# Mutating a minibinder against a bacterial DUF3892 protein

The target is a bacterial DUF3892 domain-containing protein.

Target sequence: MVYIDAVHYEKDSYGYEVISHLKWTNTLSEQATQICTKRQMIDFINKNPGCTKTKYYNLWNGWTVGEDVRVVENSYLRTDANGIKADNLGSLPRF

Starting binder sequence: SEDERYARRIARLEDELIASGGRNADELVRRMLRIAAQVKDPALRAYYQREAEQARNFYKQTGQAAQQQ

Computed backbone of the complex, before any changes:
Amino acid sequence: MVYIDAVHYEKDSYGYEVISHLKWTNTLSEQATQICTKRQMIDFINKNPGCTKTKYYNLWNGWTVGEDVRVVENSYLRTDANGIKADNLGSLPRF
Amino acid sequence: SEDERYARRIARLEDELIASGGRNADELVRRMLRIAAQVKDPALRAYYQREAEQARNFYKQTGQAAQQQ
Repeated sequence: MVYIDAVHYEKDSYGYEVISHLKWTNTLSEQATQICTKRQMIDFINKNPGCTKTKYYNLWNGWTVGEDVRVVENSYLRTDANGIKADNLGSLPRF
Repeated sequence: SEDERYARRIARLEDELIASGGRNADELVRRMLRIAAQVKDPALRAYYQREAEQARNFYKQTGQAAQQQ
């Protein structure tokens, strides 16, 4: 299981924010310190369906499992199943 | 420019790394680092070195955790 707990955005040529990198870990209870590119995460998810989730920290529950992460059009990462052609990993903190 | 040539070679190695699913990650990353060391712009050199190290860690750790086969 791979957990994503932070997202780095960069602006594209039109000024829109897109995911460039993600912080990931194999361990739910630890803040992620490893970084990968969006392209690497897309490749992993395509080869390992069901093995990637977001995770969130809150003061009441600590680290809690978020939502499954899926790929849209081999280009976008989303937590919902609506097929929208844009990145959306919910409200993960930025780094 | 010379740094542009290095960048294109690194990009091809990244394509190969993804296509192989990380099976030759150690070799490909070593080649990426060797090319990155020749980059003249220090900020760009540090960027490519950091990217190569992050890729090594990603494929090493996700390959073991994901039970890839």

All structures and binding outcomes here are computed predictions, and none comes from a laboratory measurement.

## Step 1: Q61L

The starting binder, our first working design, receives Q61L, and computed binding stays about level. Binder Q61, in helix 3, rests against target W24 and makes a backbone hydrogen bond with target N26. Leucine keeps the W24 contact, gives up the hydrogen bond and leans on target Q34. The loss and the gain appear to cancel, and the mutation is not kept.

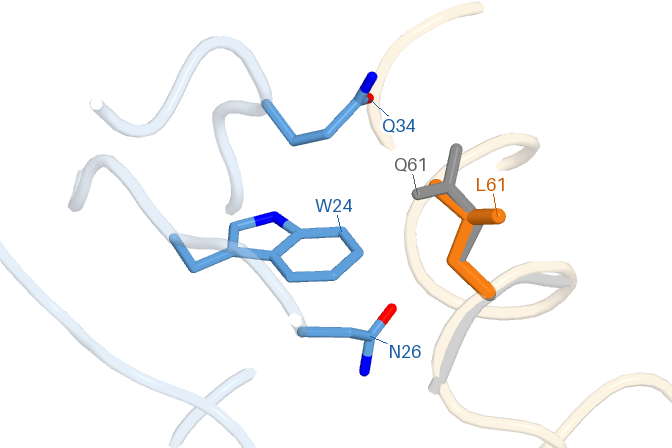
Q61L beside target W24, N26 and Q34, with the old side chain in gray, the new one in orange and target residues in blue. Dashes in these pictures mark polar contacts in a single prediction; a bond that most other predictions lack is treated as absent in the text.

## Step 2: A66P

With A66P, computed binding goes down sharply. Binder A66 lies in helix 4 against target F44, whereas the proline variant cannot be placed reliably on the target. Proline lacks the backbone NH that a helix uses for hydrogen bonding, so it may distort the segment that covers F44. The working design is unchanged.

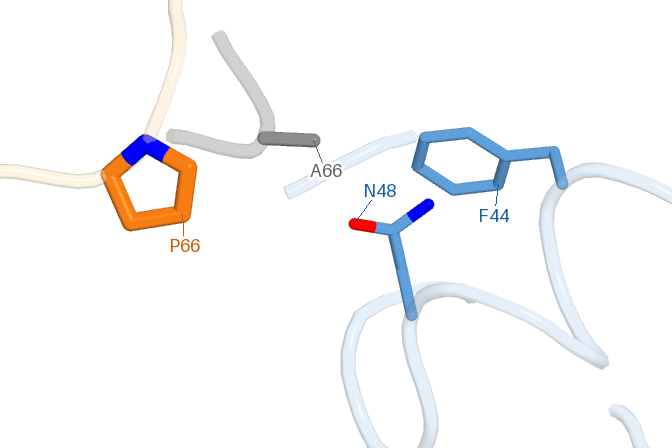
A66P near target F44 and N48, with the variant overlaid on the earlier design's pose.

## Step 3: R31E

R31E leaves computed binding essentially where it was. Binder position 31 is in helix 2, and neither arginine nor glutamate makes a lasting contact with the target from there. That probably explains why even a charge reversal matters so little. R31 stays.

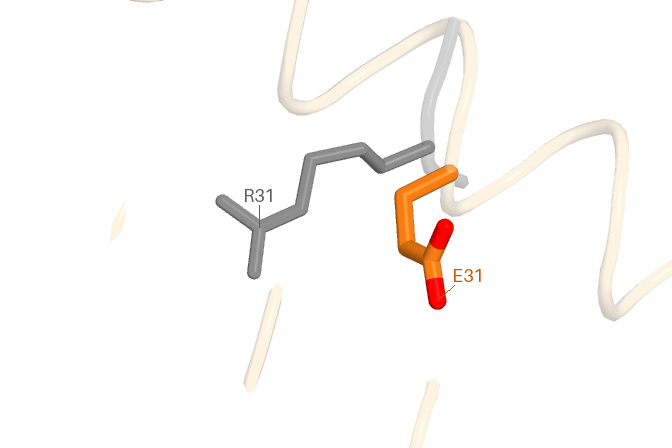
R31E, with no target residue near enough to be drawn.

## Step 4: I18W, A55S and N57S

Combining I18W, A55S and N57S sends computed binding far down. In the working design, I18 in helix 1 lies against target R39 and D43. In helix 3, binder A55 grazes target Q40 and binder N57 hydrogen-bonds to target Q34.

The variant has no dependable pose, so its contacts are unknown. Tryptophan may be too bulky, or serine too short to reach Q34, but the effects cannot be separated. All three mutations are dropped.

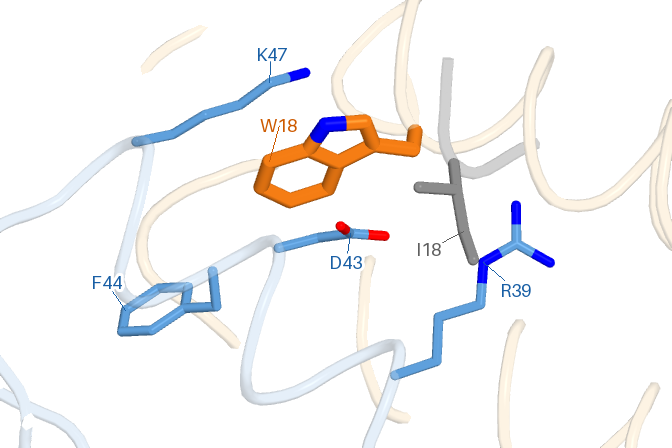
I18W with target R39, D43, F44 and K47.

## Step 5: Q61L and Q64M

Q61L returns alongside Q64M, and computed binding goes up by a wide margin. Binder L61 again trades the hydrogen bond with target N26 for contact with Q34, while staying on W24. In helix 4, binder Q64 has no persistent partner, but M64 settles against target D43 and F44. Elsewhere, binder Q67 gains a hydrogen bond to target N48, and binder I18 loses touch with target D43.

Since Q61L alone is neutral in step 1, the gain points to Q64M, although it could depend on having L61 nearby. Methionine's flexible, nonpolar side chain is well suited to covering an aromatic ring such as F44. Both mutations enter the working design.

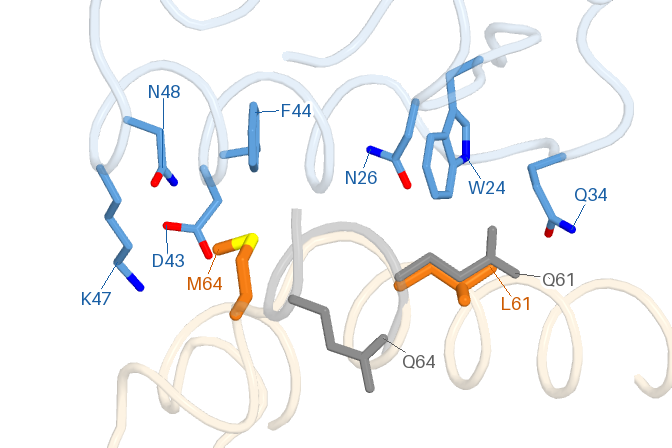
Q61L and Q64M among target W24, N26, Q34, D43, F44, K47 and N48.

## Step 6: I18F, A55S and Q68N

The mutations are I18F, A55S and Q68N, and computed binding goes up. Binder I18, by now touching target R39 and Q40, becomes a phenylalanine that spans R39 and D43. Binder S55 hydrogen-bonds to target Q40, which alanine only brushes. Position 68 stays at the fringe of target K47. Binder E14 also gains a backbone hydrogen bond with target R39, while binder F58 loses contact with target M41.

An aromatic ring offers arginine a broad surface, and serine adds a polar partner for glutamine with little extra bulk. Either could contribute, but neither is tested alone. All three mutations are carried forward.

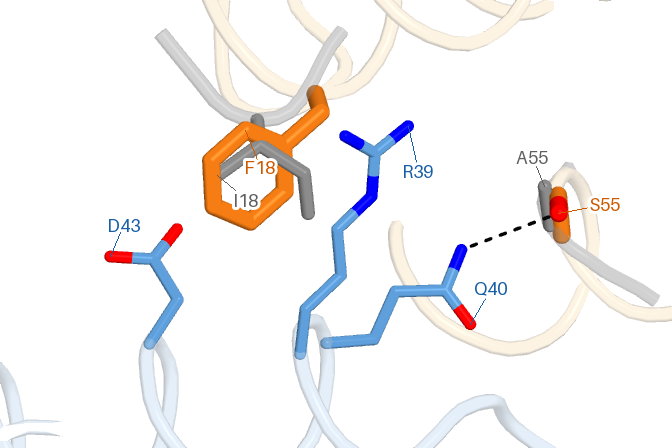
I18F and A55S with target R39, Q40 and D43.

## Step 7: F18D and F58E

After F18D and F58E, computed binding goes down steeply. Binder F18 covers target R39 and D43, and binder F58 sits among target W24, C36, Q40 and F44. With both rings replaced by acids, no reliable complex emerges. Burying a carboxylate in the largely nonpolar site of F58 should be costly, and D18 could be repelled by target D43, though the share of each is unknown. Both phenylalanines remain.

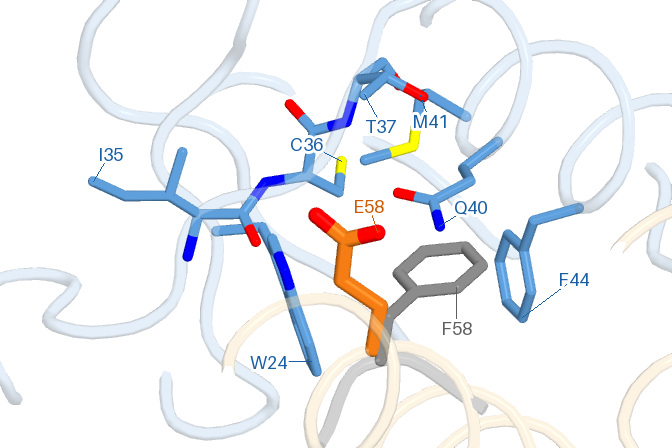
F58E overlaid on the earlier design's pose, among target residues including W24, C36, Q40, M41 and F44.

## Step 8: E14P, F18Y and N68S

E14P, F18Y and N68S together take computed binding a long way down. Binder P14 presses against target R39 and Q40 but lacks the backbone hydrogen bond that E14 makes with R39. Binder Y18 touches target D43 and no longer R39, and S68 loses the faint contact with target K47. A backbone hydrogen bond appears between binder G21 and target K47.

These changes suggest that helix 1 shifts, perhaps because proline strains it or tyrosine's hydroxyl needs room. None of the mutations is kept.

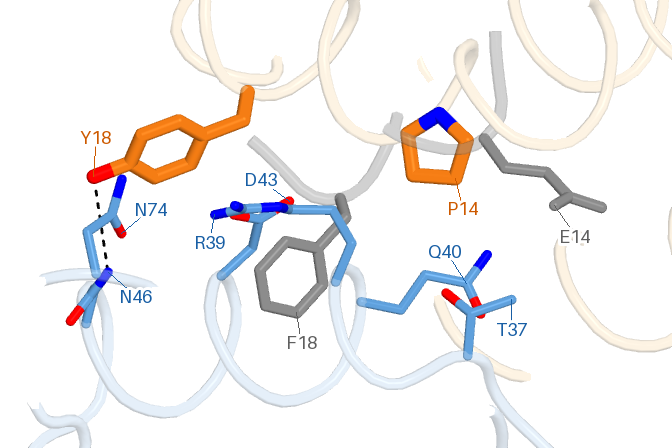
F18Y and E14P near target T37, R39, Q40 and D43, with the old binder overlaid on the new pose.

## Step 9: E14L, F18D and N57Y

This step makes E14L, F18D and N57Y, and computed binding goes down heavily. In the working design, E14 and F18 both engage target R39, and N57 lies against target Q34 and hydrogen-bonds to it. The variant's placement is too uncertain to read contacts from. It shares F18D with step 7, which makes aspartate a suspect, but a large tyrosine beside Q34 could also interfere. The working design stands.

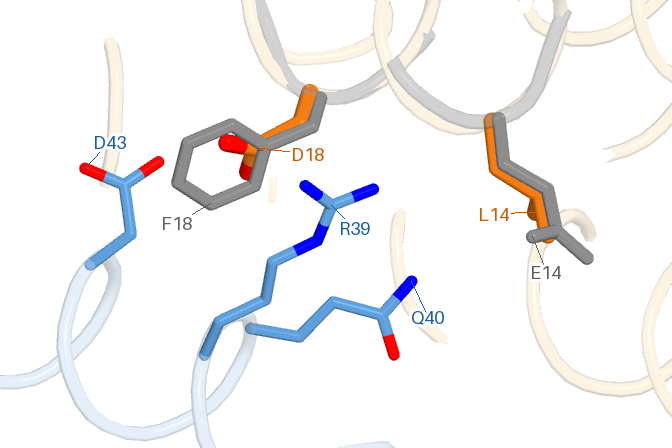
F18D and E14L near target R39, Q40 and D43, with the variant superimposed on the earlier design's pose.

## Step 10: M64L and N68D

With M64L and N68D in helix 4, computed binding goes down. Binder L64 retains methionine's contacts with target D43 and F44 and adds K47, while D68 loses the marginal contact that N68 has with K47. No salt bridge forms between the new acid and that lysine.

The contacts do not readily explain the decline. Branched leucine may fit the surface less well than methionine, or the added charge may be unfavorable. M64 and N68 stay.

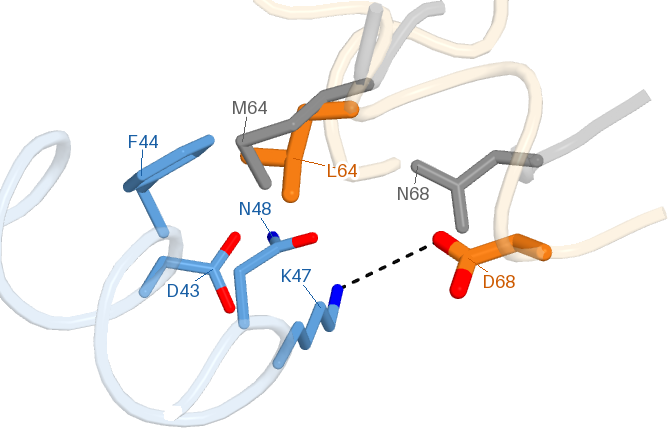
M64L and N68D with target D43, F44, K47 and N48.

## Step 11: F18V and E51N

Pairing F18V with E51N brings computed binding down. Binder V18 still meets target R39 but falls short of D43, and N51 in helix 3 loses the hydrogen bond from E51 to target H21. The backbone hydrogen bond between binder E14 and target R39 also disappears, although binder F58 regains target M41. Both new side chains are shorter, so lost reach is a plausible cause at either site. The pair is discarded.

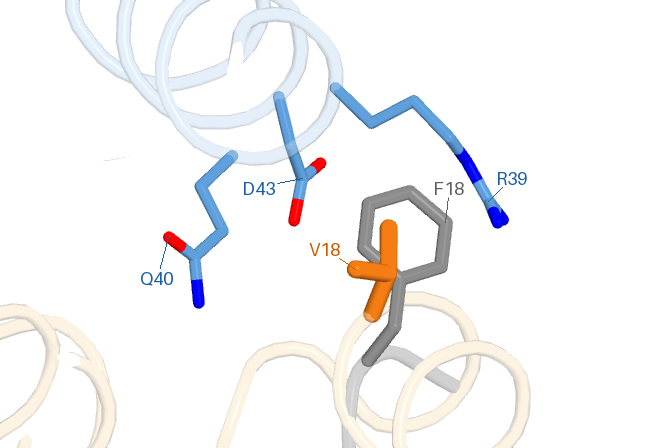
F18V with target R39, Q40 and D43.

## Step 12: F18D and Q67S

F18D is now combined with Q67S, and computed binding goes far down. Binder D18 touches target R39 but not D43, and S67 does not reproduce the hydrogen bond from Q67 to target N48. Target R39 also loses its backbone hydrogen bond with binder E14 and its salt bridge with binder D15.

An acid beside arginine might look attractive, yet here no new salt bridge forms and an existing one breaks. D18 may crowd too much negative charge near binder D15 and target D43. Neither mutation is adopted.

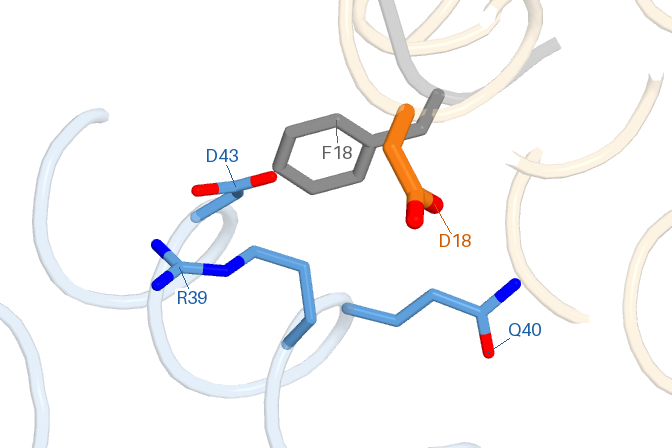
F18D with target R39, Q40 and D43.

## Step 13: F18E, S55A and N68Q

Under F18E, S55A and N68Q, computed binding goes down sharply. Binder E18 contacts only target R39, which again loses its bonds with binder E14 and D15. Binder A55 cannot hydrogen-bond to target Q40 as serine does, and position 68 still only skims target K47.

Two of these mutations restore earlier residues, so the variant differs from the step 5 design only in having glutamate for isoleucine at position 18. The fall here is larger than the rise in step 6, which suggests that the acid itself does harm. The working design is retained.

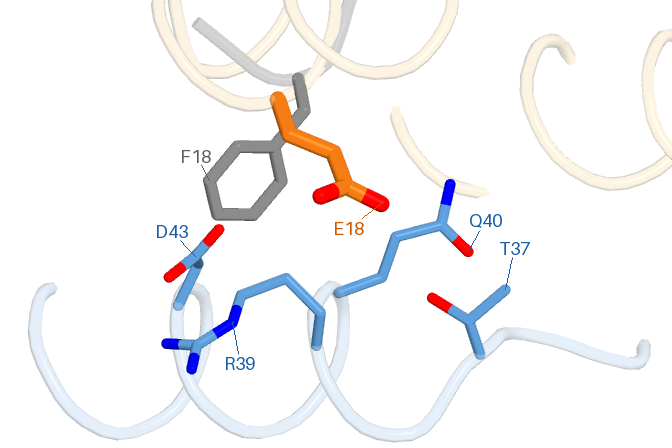
F18E with target T37, R39, Q40 and D43.

## Step 14: F18L, N57L and Q67P

The set F18L, N57L and Q67P drives computed binding down by a large amount. Binder L18 lies against target R39 and Q40 rather than R39 and D43. Binder L57 stays on target Q34 without a hydrogen bond, and P67 loses the link to target N48. Also gone are binder E14's backbone bond with R39 and binder Y59's contact with Q40.

The lost hydrogen bonds could account for this, as could a proline in helix 4, recalling step 2. The set is not carried forward.

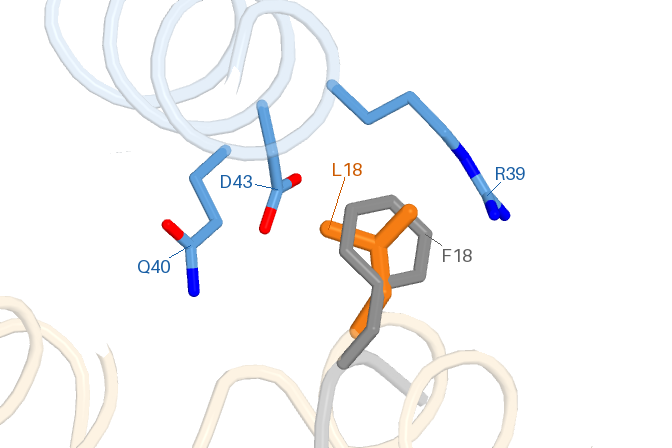
F18L with target R39, Q40 and D43.

## Step 15: E51L

E51L is made alone, and computed binding goes down steeply. Binder L51 nestles against target H21 and I35, but its side chain cannot make glutamate's hydrogen bond to H21. Binder E14 leaves target R39 to hydrogen-bond with H21 and touch T37. Binder S55 loses its bond to target Q40, and binder R50 ends up close to target K23, another positive charge.

The spread of these changes suggests that E51 helps hold the binder in register, a role that nonpolar contact does not fill. E51 stays.

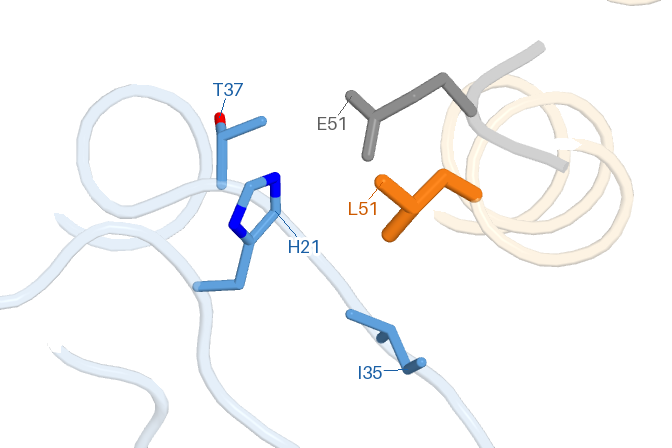
E51L with target H21, I35 and T37.

## Step 16: M32I

With M32I, computed binding goes up. Binder position 32, in helix 2, has no sustained contact with the target before or after, and the only other change noted is that binder Y59 loses contact with target Q40. The contacts therefore do not explain the gain. Isoleucine might improve the binder's internal packing and steady the helices that face the target, but that is conjecture. M32I joins the working design.

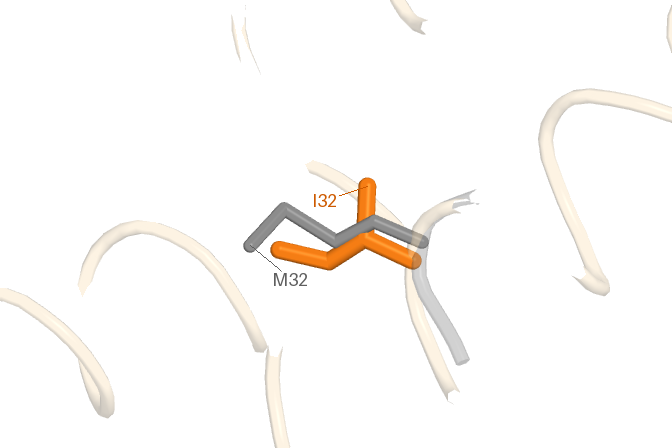
M32I, with no target residue close enough to appear.

## Step 17: E51H, Q54E and F58H

Helix 3 receives E51H, Q54E and F58H, and computed binding goes far down. In the working design, E51 touches and hydrogen-bonds to target H21, Q54 rests on target I35, and F58 fits among target W24, C36, Q40 and F44. The variant yields no trustworthy pose.

Histidine is smaller and more polar than phenylalanine, so it may suit the F58 site poorly. A new charge beside I35 and an altered partner for H21 may add to the cost. All three mutations are set aside.

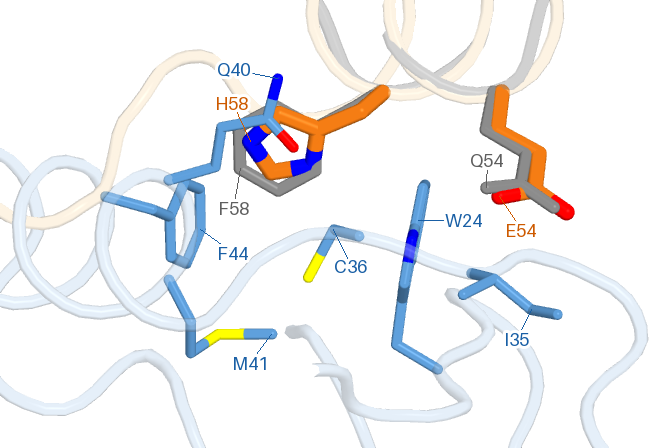
F58H and Q54E overlaid on the earlier design's pose, with target W24, I35, C36, Q40, M41 and F44.

## Step 18: E51Y

E51Y moves computed binding down. Binder Y51 both touches target H21 and hydrogen-bonds to it, just as E51 does, so the contacts alone give no reason. A compact carboxylate may be a better partner for histidine than a bulky, neutral phenol. The decline is milder than with leucine in step 15, consistent with the hydrogen bond having some value. E51 is kept.

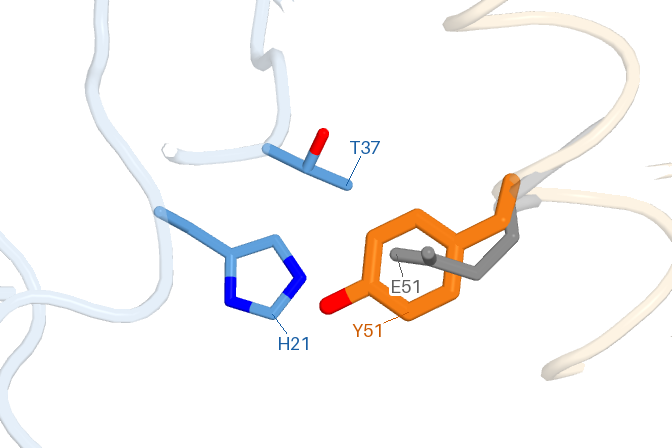
E51Y with target H21 and T37.

## The final design

The best design overall is the working design from step 16. It carries I18F, M32I, A55S, Q61L, Q64M and Q68N. Its computed binding is far above that of the starting binder, and its interface is predicted with confidence.

Final binder sequence: SEDERYARRIARLEDELFASGGRNADELVRRILRIAAQVKDPALRAYYQREAEQSRNFYKLTGMAAQNQ

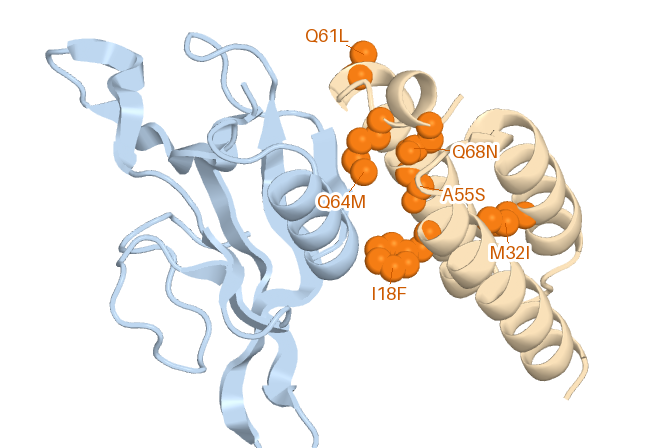
The whole final complex, with the target in pale blue, the binder in pale orange and side chains that differ from the start as orange spheres.

## What this target wants from a binder

The predictions favor nonpolar cover over target W24 and F44, supplied by binder F58, L61, T62 and M64. Methionine at 64 has the clearest support, while leucine and glutamine perform about equally at 61 when compared alone. Phenylalanine appears preferable to charged or polar residues at 58, although those replacements always come with other mutations.

Around target R39 and D43, the favored arrangement is phenylalanine at binder position 18, a salt bridge from D15 and a backbone hydrogen bond from E14. Every variant that replaces F18 has lower computed binding, though each also changes something else.

Polar partners complete the modelled interface. Binder E51 pairs with target H21 and outperforms both leucine and tyrosine in single mutations. Hydrogen bonds from binder S55, N57 and Q67 to target Q40, Q34 and N48, respectively, have less direct support. Away from the interface, isoleucine is favored over methionine at binder position 32.

The predictions argue against acids at binder position 18, a purely nonpolar side chain at 51, and prolines in the contacting helices. They also caution against equating added contacts with improvement, since leucine at 51 touches an additional target residue while predicted binding falls steeply.